The target was L-rhamnose mutarotase from Alteromonadales.

Target sequence: MLKTHCLTLELNDDDELIALYEQYHQPGSVWPEVLVSIAGSGIEHMQIYRLGTLLVMVLQVNETFSFEAKALNDKNNPKVQEWERLMERFQKVASQDGETSKWQVMKPIFDLQNH

Starting minibinder sequence: QKSEIEKFEEAIEKIDTDEDAFEYVFDFMKKQGSSFFETLFNGGYTAEELADFFKNNPDELKTAAKNFLKLLKKKASQ

Predicted structure:
């Protein structure tokens, strides 16, 4: 059974930068090292949606996944770190206190199957 | 005769020194429909491009193969 997480992130409000961000996420444009990291972390599905400057990422993960393990492996992967620095050009700057993760995990507030 | 899982396990250890072992592991994971390979294909890369990538990055394939082996052994114990 896959578990679902939703995360959010704000982009800089610049139409040219937003378009370039979307280009980086087209098939064939995401670096293989980044995809290998995702695929090896227990993430079965990942989609990113945009409304204006707001991004929402929907993850579906298997039982081998944890946010802590993913963060640690990414921190130790120079190509993933290079990709993350590239992505920072498009993202609304967080304080240095938030530098470990820019994606914020959203709180689930309703699940029909609980009712 | 050795099982498919035993053949896969033996080939993993030879990925970086034996082209036949490399191709066996790569093709086995592709044929079995591993979620690892599904993610990479959905990312827009062809099997040929991924094979070239892993020839230059054999440790990445070895790690993925070891993780897949654990999943196969878990299924076999059910």
């Amino acid at each position: 059974m896959l578990k679902t997480h939703c995360l959010t992130l704000e982009l800089n409000d610049d139409d040219e930068l937003i378009a370039l961000y979307e280009q980086y996420h087209q098939p064939g444009s995401v670096w293989p090292e980044v995809l290998v990291s995702i695929a090896g972390s227990g993430i079965e599905h990942m989609q990113i949606y945009r409304l204006g400057t707001l991004l929402v990422m929907v993850l579906q993960v298997n039982e081998t996944f944890s946010f802590e393990a993913k963060a640690l492996n990414d921190k130790n992967n120079p190509k993933v770190q290079e990709w993350e620095r590239l992505m920072e050009r498009f993202q609304k700057v967080a304080s240095q206190d938030g530098e470990t993760s820019k994606w914020q995990v959203m709180k689930p507030i309703f699940d029909l199957q609980n009712h | 005769q050795k099982s498919e899982i035993e053949k896969f396990e033996e080939a993993i250890e030879k990925i970086d020194t034996d082209e036949d072992a490399f191709e066996y592991v790569f093709d086995f994971m592709k044929k079995q429909g591993s979620s690892f390979f599904e993610t990479l294909f959905n990312g827009g890369y062809t099997a040929e491009e991924l094979a070239d990538f892993f020839k230059n990055n054999p440790d990445e394939l070895k790690t993925a193969a070891k993780n897949f082996l654990k999943l196969l052994k878990k299924k076999a114990s059910q």

Nothing was measured at the bench; all structures and effects on binding are computed predictions.

The first variant carried Y45Q and was a poorer predicted binder than the starting design. Y45, in a binder loop, had hydrogen-bonded to the backbone of target G28 and V30 while resting against G28, P32 and L35. With glutamine there, the binder could not be placed reliably on the target. Glutamine can form hydrogen bonds too, so the loss suggested that the shape and reach of the tyrosine mattered. Y45 was retained.

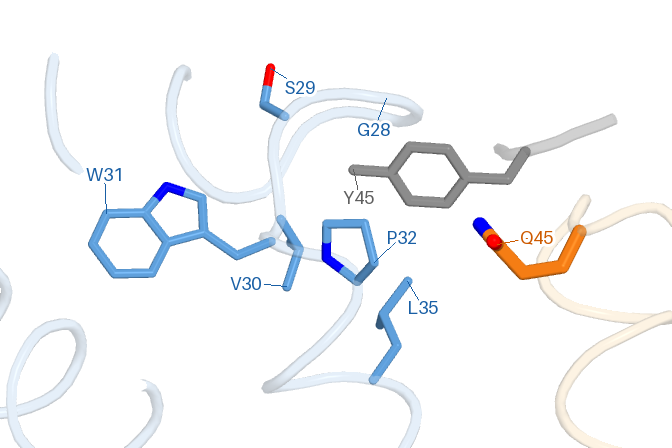
Y45Q beside target G28, V30, P32 and L35, with the old side chain in gray, the new one in orange and target residues in blue. In every panel, a dashed line is a polar contact in that particular model; the description keeps to bonds found in a majority of the models.

The substitution K74L, in binder helix 5, was predicted to be neutral. The lysine had formed a salt bridge with target E63, whereas leucine simply lay against that residue. Elsewhere, binder S35 met target E44, and binder E60 and N67 gained hydrogen bonds to target N77 and the G40 backbone, respectively, but binder Y45 lost its hold on target G28. These gains and losses may have cancelled, and the starting design was kept.

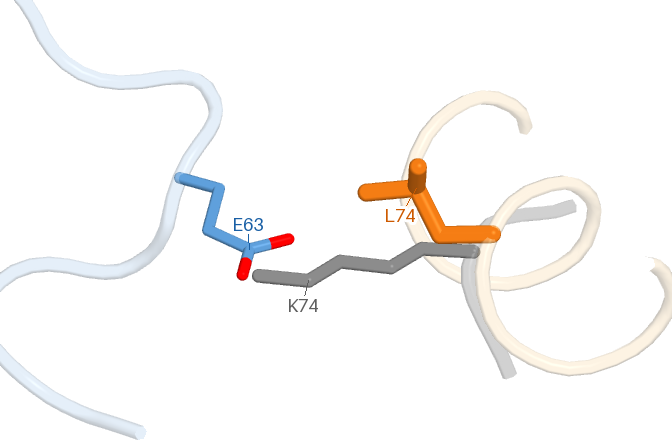
K74L next to target E63, with the old binder superimposed on the new pose.

With F54Y, in binder helix 4, predicted binding was weaker. The phenylalanine had made a nonpolar contact with target V36, and the variant had no dependable binding mode. The added hydroxyl may have been awkward to accommodate among the neighboring side chains of this particular design. The substitution was dropped.

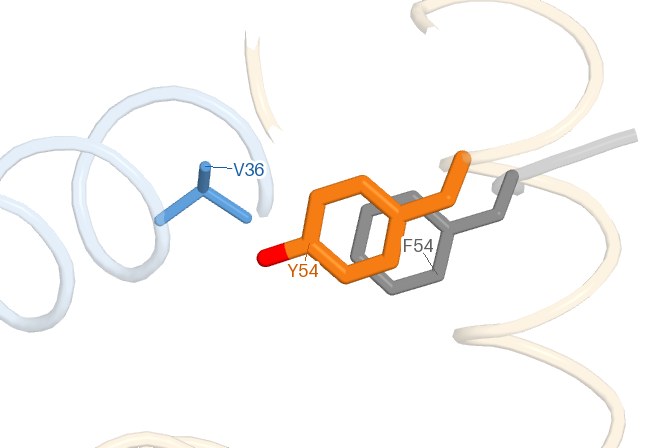
Binder substitution F54Y and target V36.

The combination E6K/F36T/L50I made the modelled interaction much stronger. In binder helix 3, F36 had lain against target V36, A39 and G40, while the smaller threonine only grazed V36 and A39. Binder T39 now reached target L35 and binder L40 reached target P32, although binder E60 loosened from target V36. Positions 6 and 50, in binder helices 1 and 4, had no lasting contact with the target before or after. Removing the bulky ring may have let helix 3 settle more closely, but no substitution was tested alone, so none could be given the credit. All three were carried forward in the best design so far.

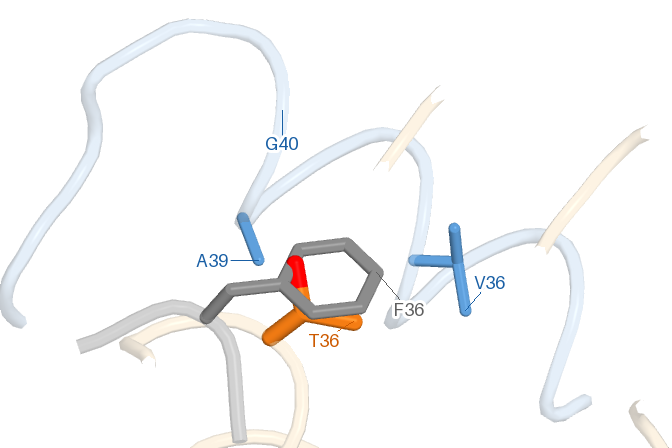
F36T alongside target V36, A39 and G40.

Built on that design, L40Y/G43S/F53Y was a much poorer predicted binder. Binder L40 had contacted target P32, L35 and V36, binder G43 had shared a backbone hydrogen bond with target G28, and binder F53 had covered target P32, E33 and V36. The variant adopted a different pose, with Y40 against target F67 and V105, S43 against target Q104 and V105 and bonded to the V105 backbone, and Y53 on target P108. The larger, more polar side chains perhaps fitted the original patch poorly. None was kept.

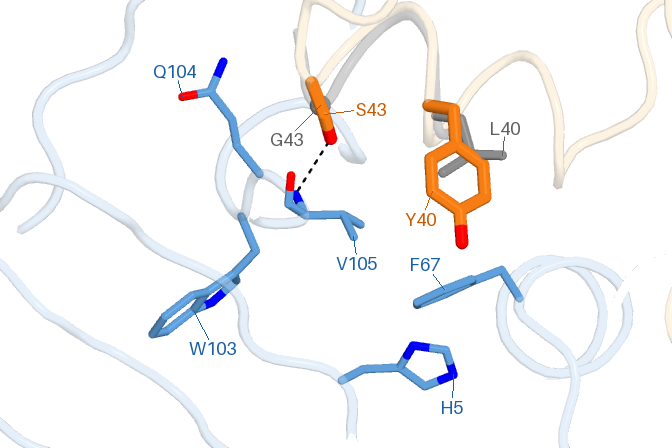
L40Y and G43S near target F67, Q104 and V105, with the old binder overlaid on the new pose.

On its own, G43A was predicted to be highly deleterious. The glycine, at the end of binder helix 3, had brought its main chain close enough to hydrogen-bond with that of target G28. With alanine, no convincing complex emerged. Even a methyl group may have crowded this close approach, or disfavored a backbone conformation that glycine adopts easily. Glycine stayed.

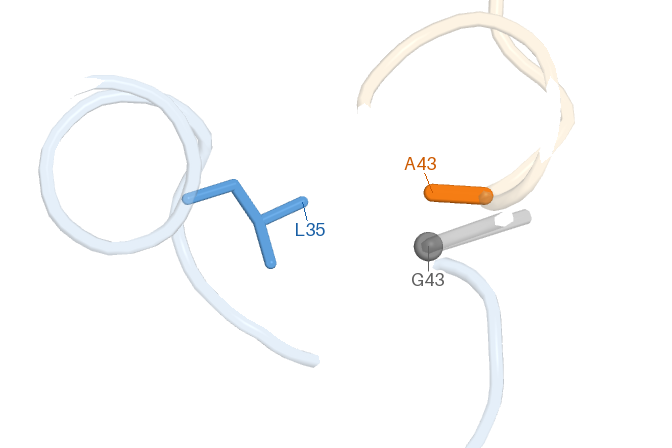
Binder substitution G43A with target L35.

Predicted binding became far weaker with Y45G/F53Q/F54M. Binder Y45 had engaged the target loop at G28 and V30 as well as P32 and L35, F53 had lain across target P32, E33 and V36, and F54 had brushed target V36. The binder took up another pose in which none of the replacements held a consistent contact. Removing these aromatic rings together probably stripped away too much of the surface that matched the target, and the variant was discarded.

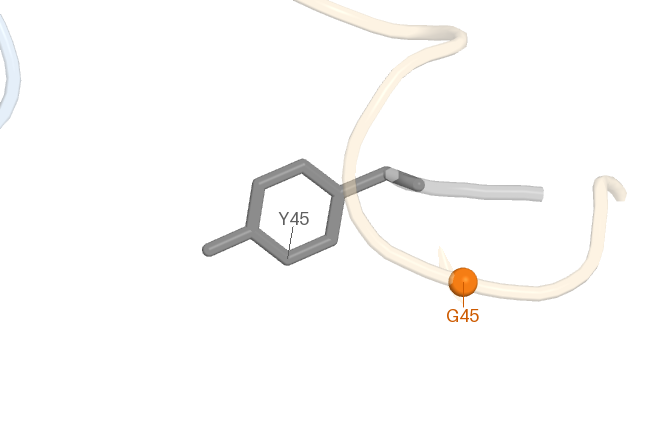
Y45G, with the old binder superimposed on the new pose and no target residue near enough to be drawn.

The variant G43P/F53I/F54Y left the modelled interaction about as strong as that of the best design so far. Proline lost the backbone bond to target G28, I53 kept target P32 and V36 but not E33, and Y54 leaned more fully on target V36. As the pose shifted, binder S35 met target E44, and binder T36 settled against target A39 and bonded to its backbone. In exchange, binder T39 left target L35, binder L40 left target P32, and binder Y45 lost its bond to target G28. The shift apparently compensated for the missing glycine and accommodated the tyrosine, but with no net gain the variant was not adopted.

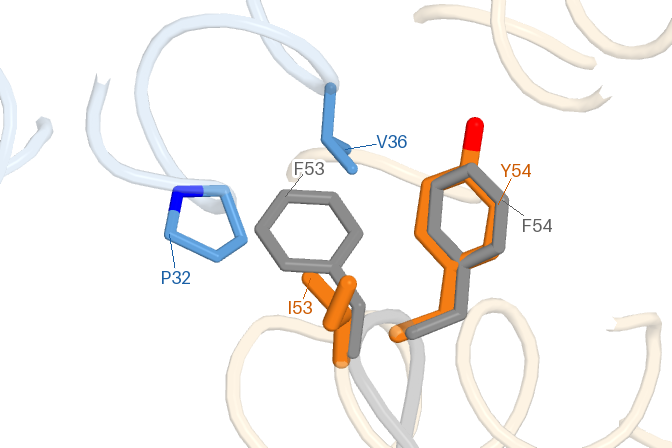
F53I and F54Y beside target P32 and V36, with the old binder overlaid on the new pose.

Y45L/F53W/L71I was predicted to be very harmful. Leucine could not reproduce the side-chain hydrogen bonds from binder Y45 to target G28 and V30, and tryptophan put a larger ring where binder F53 had met target P32, E33 and V36. L71, in binder helix 5, had made no persistent contact. The variant could not be positioned with confidence, so the individual effects remained unresolved, and it was set aside.

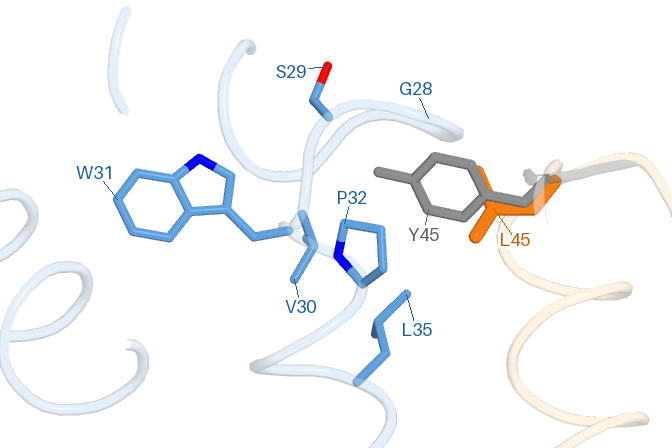
Y45L near target G28, V30, P32 and L35, with the variant placed on the earlier design's pose.

When T36V/G43F/G44H was introduced, the modelled interaction became much weaker. Binder T36 had lightly touched target V36 and A39, G43 had bonded to the target G28 backbone, and the binder loop residue G44 had skimmed target P27 and G28. No reliable pose was found. Replacing adjacent glycines with large rings plausibly obstructed the approach to the target loop, though the valine might also have contributed. The design was left unchanged.

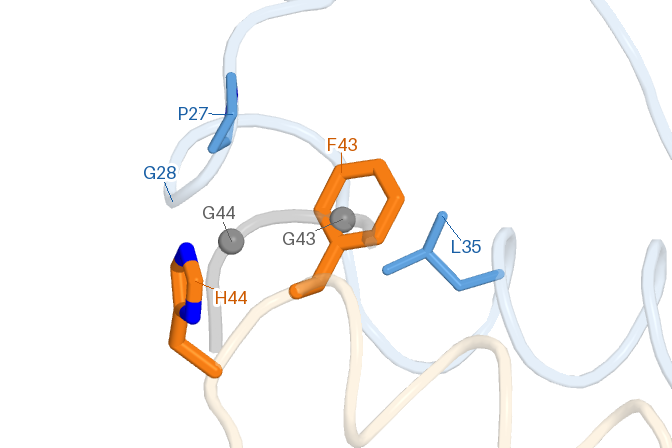
G43F and G44H with target P27, G28 and L35.

The variant E38K/G43A/E60L was a far poorer predicted binder and was not retained. E38, in binder helix 3, had no regular partner on the target, and E60, in helix 5, had only marginal contact with target E33 and V36. The variant's placement was uncertain. Because G43A alone had done similar damage, disturbing the backbone contact with target G28 was a sufficient explanation, and little could be learned about the charge changes.

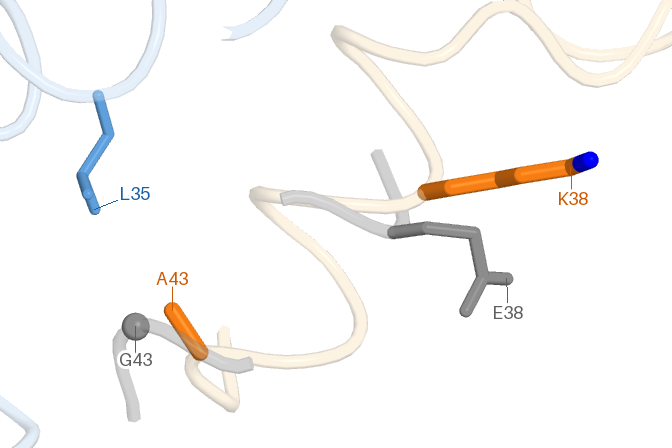
Binder substitutions G43A and E38K, shown with target L35.

For T36V/F54T/L71H, predicted binding was much weaker. Binder T36 had made glancing contact with target V36 and A39, as had binder F54 with target V36, while L71 had no stable contact. Such light contacts did not explain why the variant lacked a well-defined pose. Polar replacements for F54 and L71 might have disturbed the binder's own helical packing. These substitutions were dropped.

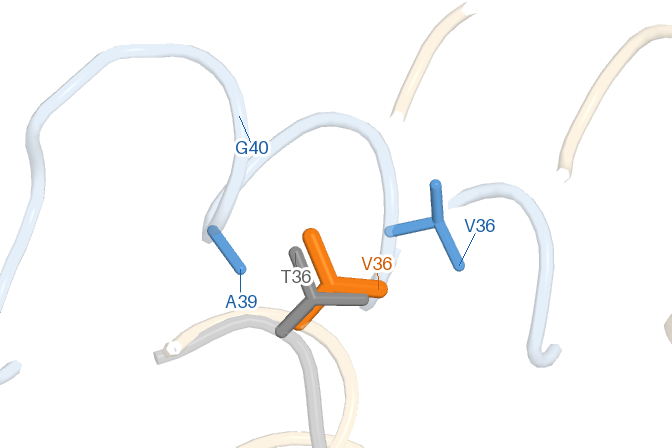
Binder substitution T36V beside target V36, A39 and G40.

Together, T39W/L40I/Y45F were predicted to be strongly deleterious. Binder T39 had sat against target L35 and A39, and binder L40 against target P32, L35 and V36. Tryptophan added considerable bulk, isoleucine moved a branch closer to the helix backbone, and phenylalanine removed the hydroxyl with which Y45 could bond to the target loop. Any of these could have accounted for the absence of a credible complex, and none was carried forward.

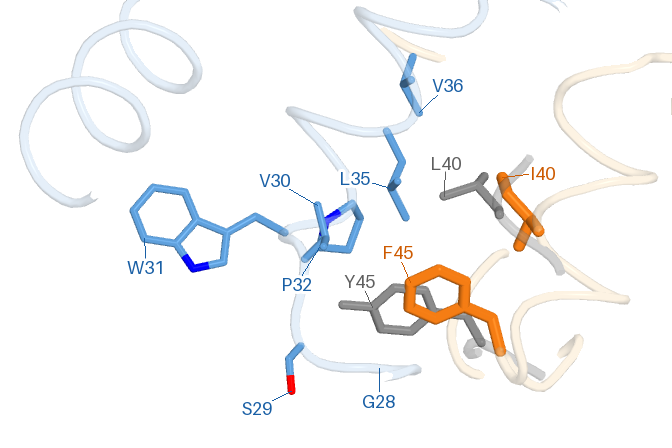
Y45F and L40I near target G28, V30, P32, L35 and V36, with the variant placed on the earlier design's pose.

With Q1S/Q32E/G43A, the modelled interaction weakened sharply. Neither Q1, at the binder's amino terminus, nor Q32, in helix 2, had been in sustained contact with the target, whereas G43 had bonded to target G28. As with the earlier variants containing G43A, no trustworthy pose resulted, which pointed to the alanine as the likely cause. The best design so far stood.

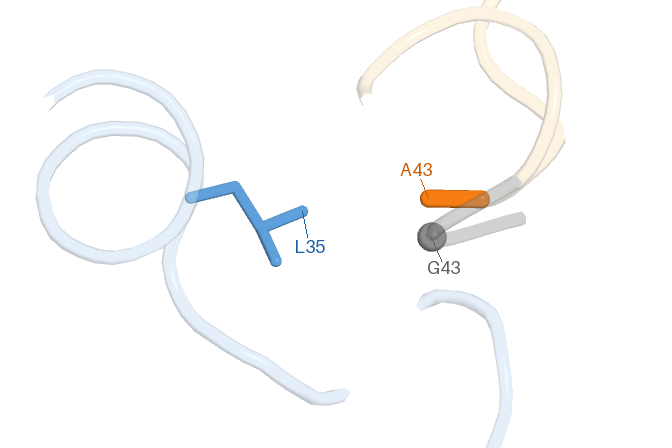
G43A in the binder, drawn with target L35.

The single substitution T63F gave a better predicted binder. The threonine, in binder helix 5, had made no lasting contact, but phenylalanine reached target V36, G40 and N73. A glycine in a helix leaves a shallow, exposed surface, which probably suited the flat ring. Binder E60 also gained contact with target E33 and a hydrogen bond to N77, and binder N67 bonded to the target G40 backbone, while binder F53 gave up target V36. This variant became the best design so far.

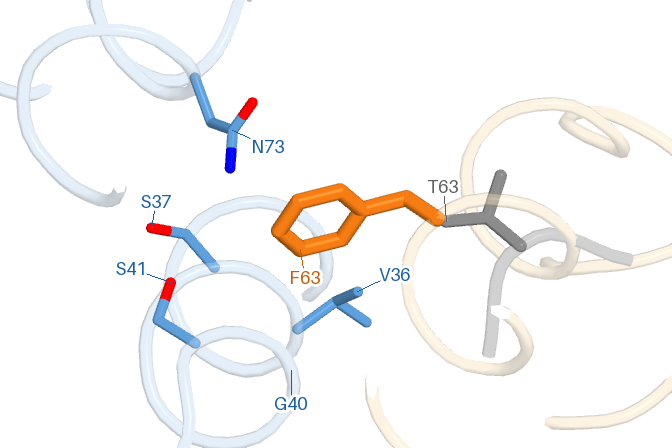
T63F among target V36, G40 and N73.

Added to that design, S35L was predicted to be beneficial. The serine, in binder helix 3, had only brushed target A39. Leucine lay against target A39, G42 and E44, extending the interface beyond the end of the target helix. Its longer, nonpolar side chain presumably covered the small alanine and glycine and the carbon portion of the glutamate, a surface that serine was too short to span. The substitution was kept.

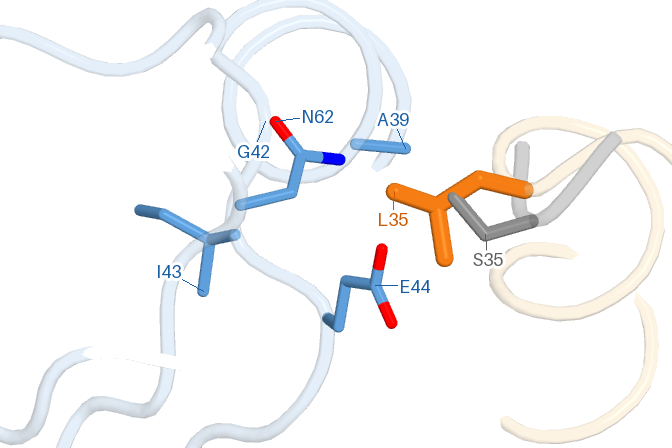
Binder substitution S35L beside target A39, G42 and E44.

Y45Q was then tried in this new background, and predicted binding was weaker. The tyrosine had still bonded to the backbone of target G28 and V30 and rested on G28, P32 and L35, whereas glutamine made only faint contact with P32. A new contact between binder L71 and target E63 evidently did not make up the difference. Even the broader interface seemed to depend on the tyrosine, which was retained.

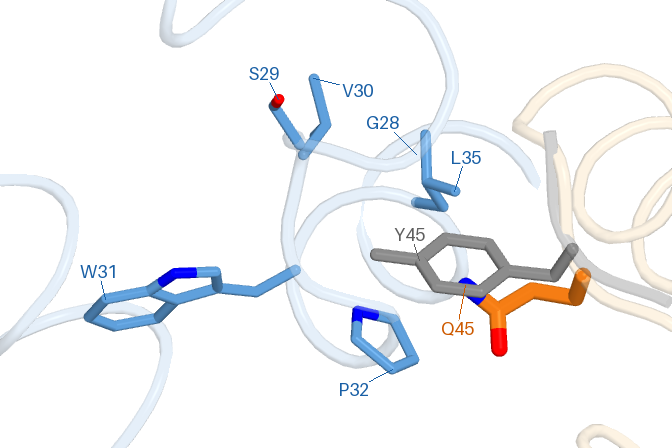
Y45Q with target G28, V30, P32 and L35.

The best design overall carried E6K/S35L/F36T/L50I/T63F. It was a much better predicted binder than the starting design, and its interface was modelled with confidence.

Final sequence: QKSEIKKFEEAIEKIDTDEDAFEYVFDFMKKQGSLTFETLFNGGYTAEEIADFFKNNPDELKFAAKNFLKLLKKKASQ

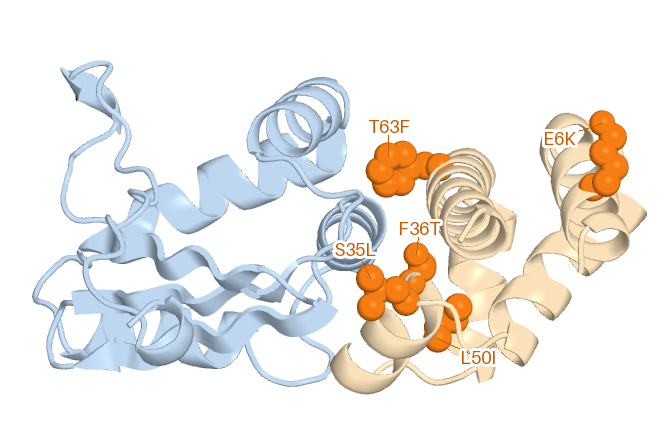
The whole final complex, with the target in pale blue, the binder in pale orange and side chains that differ from the start as orange spheres.

For this target, the predictions favor a binder that covers the largely nonpolar helical face formed by P32, L35, V36, A39 and G40 and hydrogen-bonds to the backbone of the preceding loop at G28 and V30. Tyrosine at binder position 45 serves both purposes, and glycine at 43 allows the main chains to meet. Binder T39, L40, F53 and F54 cover the helix, while an aromatic ring at 63 and leucine at 35 extend the contact over the small target residues A39, G40 and G42. Threonine at binder position 36 was favored, though only in company with K6 and I50. Around the edge, binder E60 hydrogen-bonds to target N77, binder N67 and K74 bond to the target backbone at G40 and E63, respectively, and binder K70 and L71 rest on target T64.

The predictions argue against replacing binder Y45 or adding a side chain at position 43, where only proline was tolerated, alongside other substitutions and in a shifted pose. They also give no support to making binder positions 40, 53 or 54 more polar, although most of that evidence came from combined substitutions. They favor preserving this core and adding nonpolar side chains at its margins, where short polar residues fall short of the target.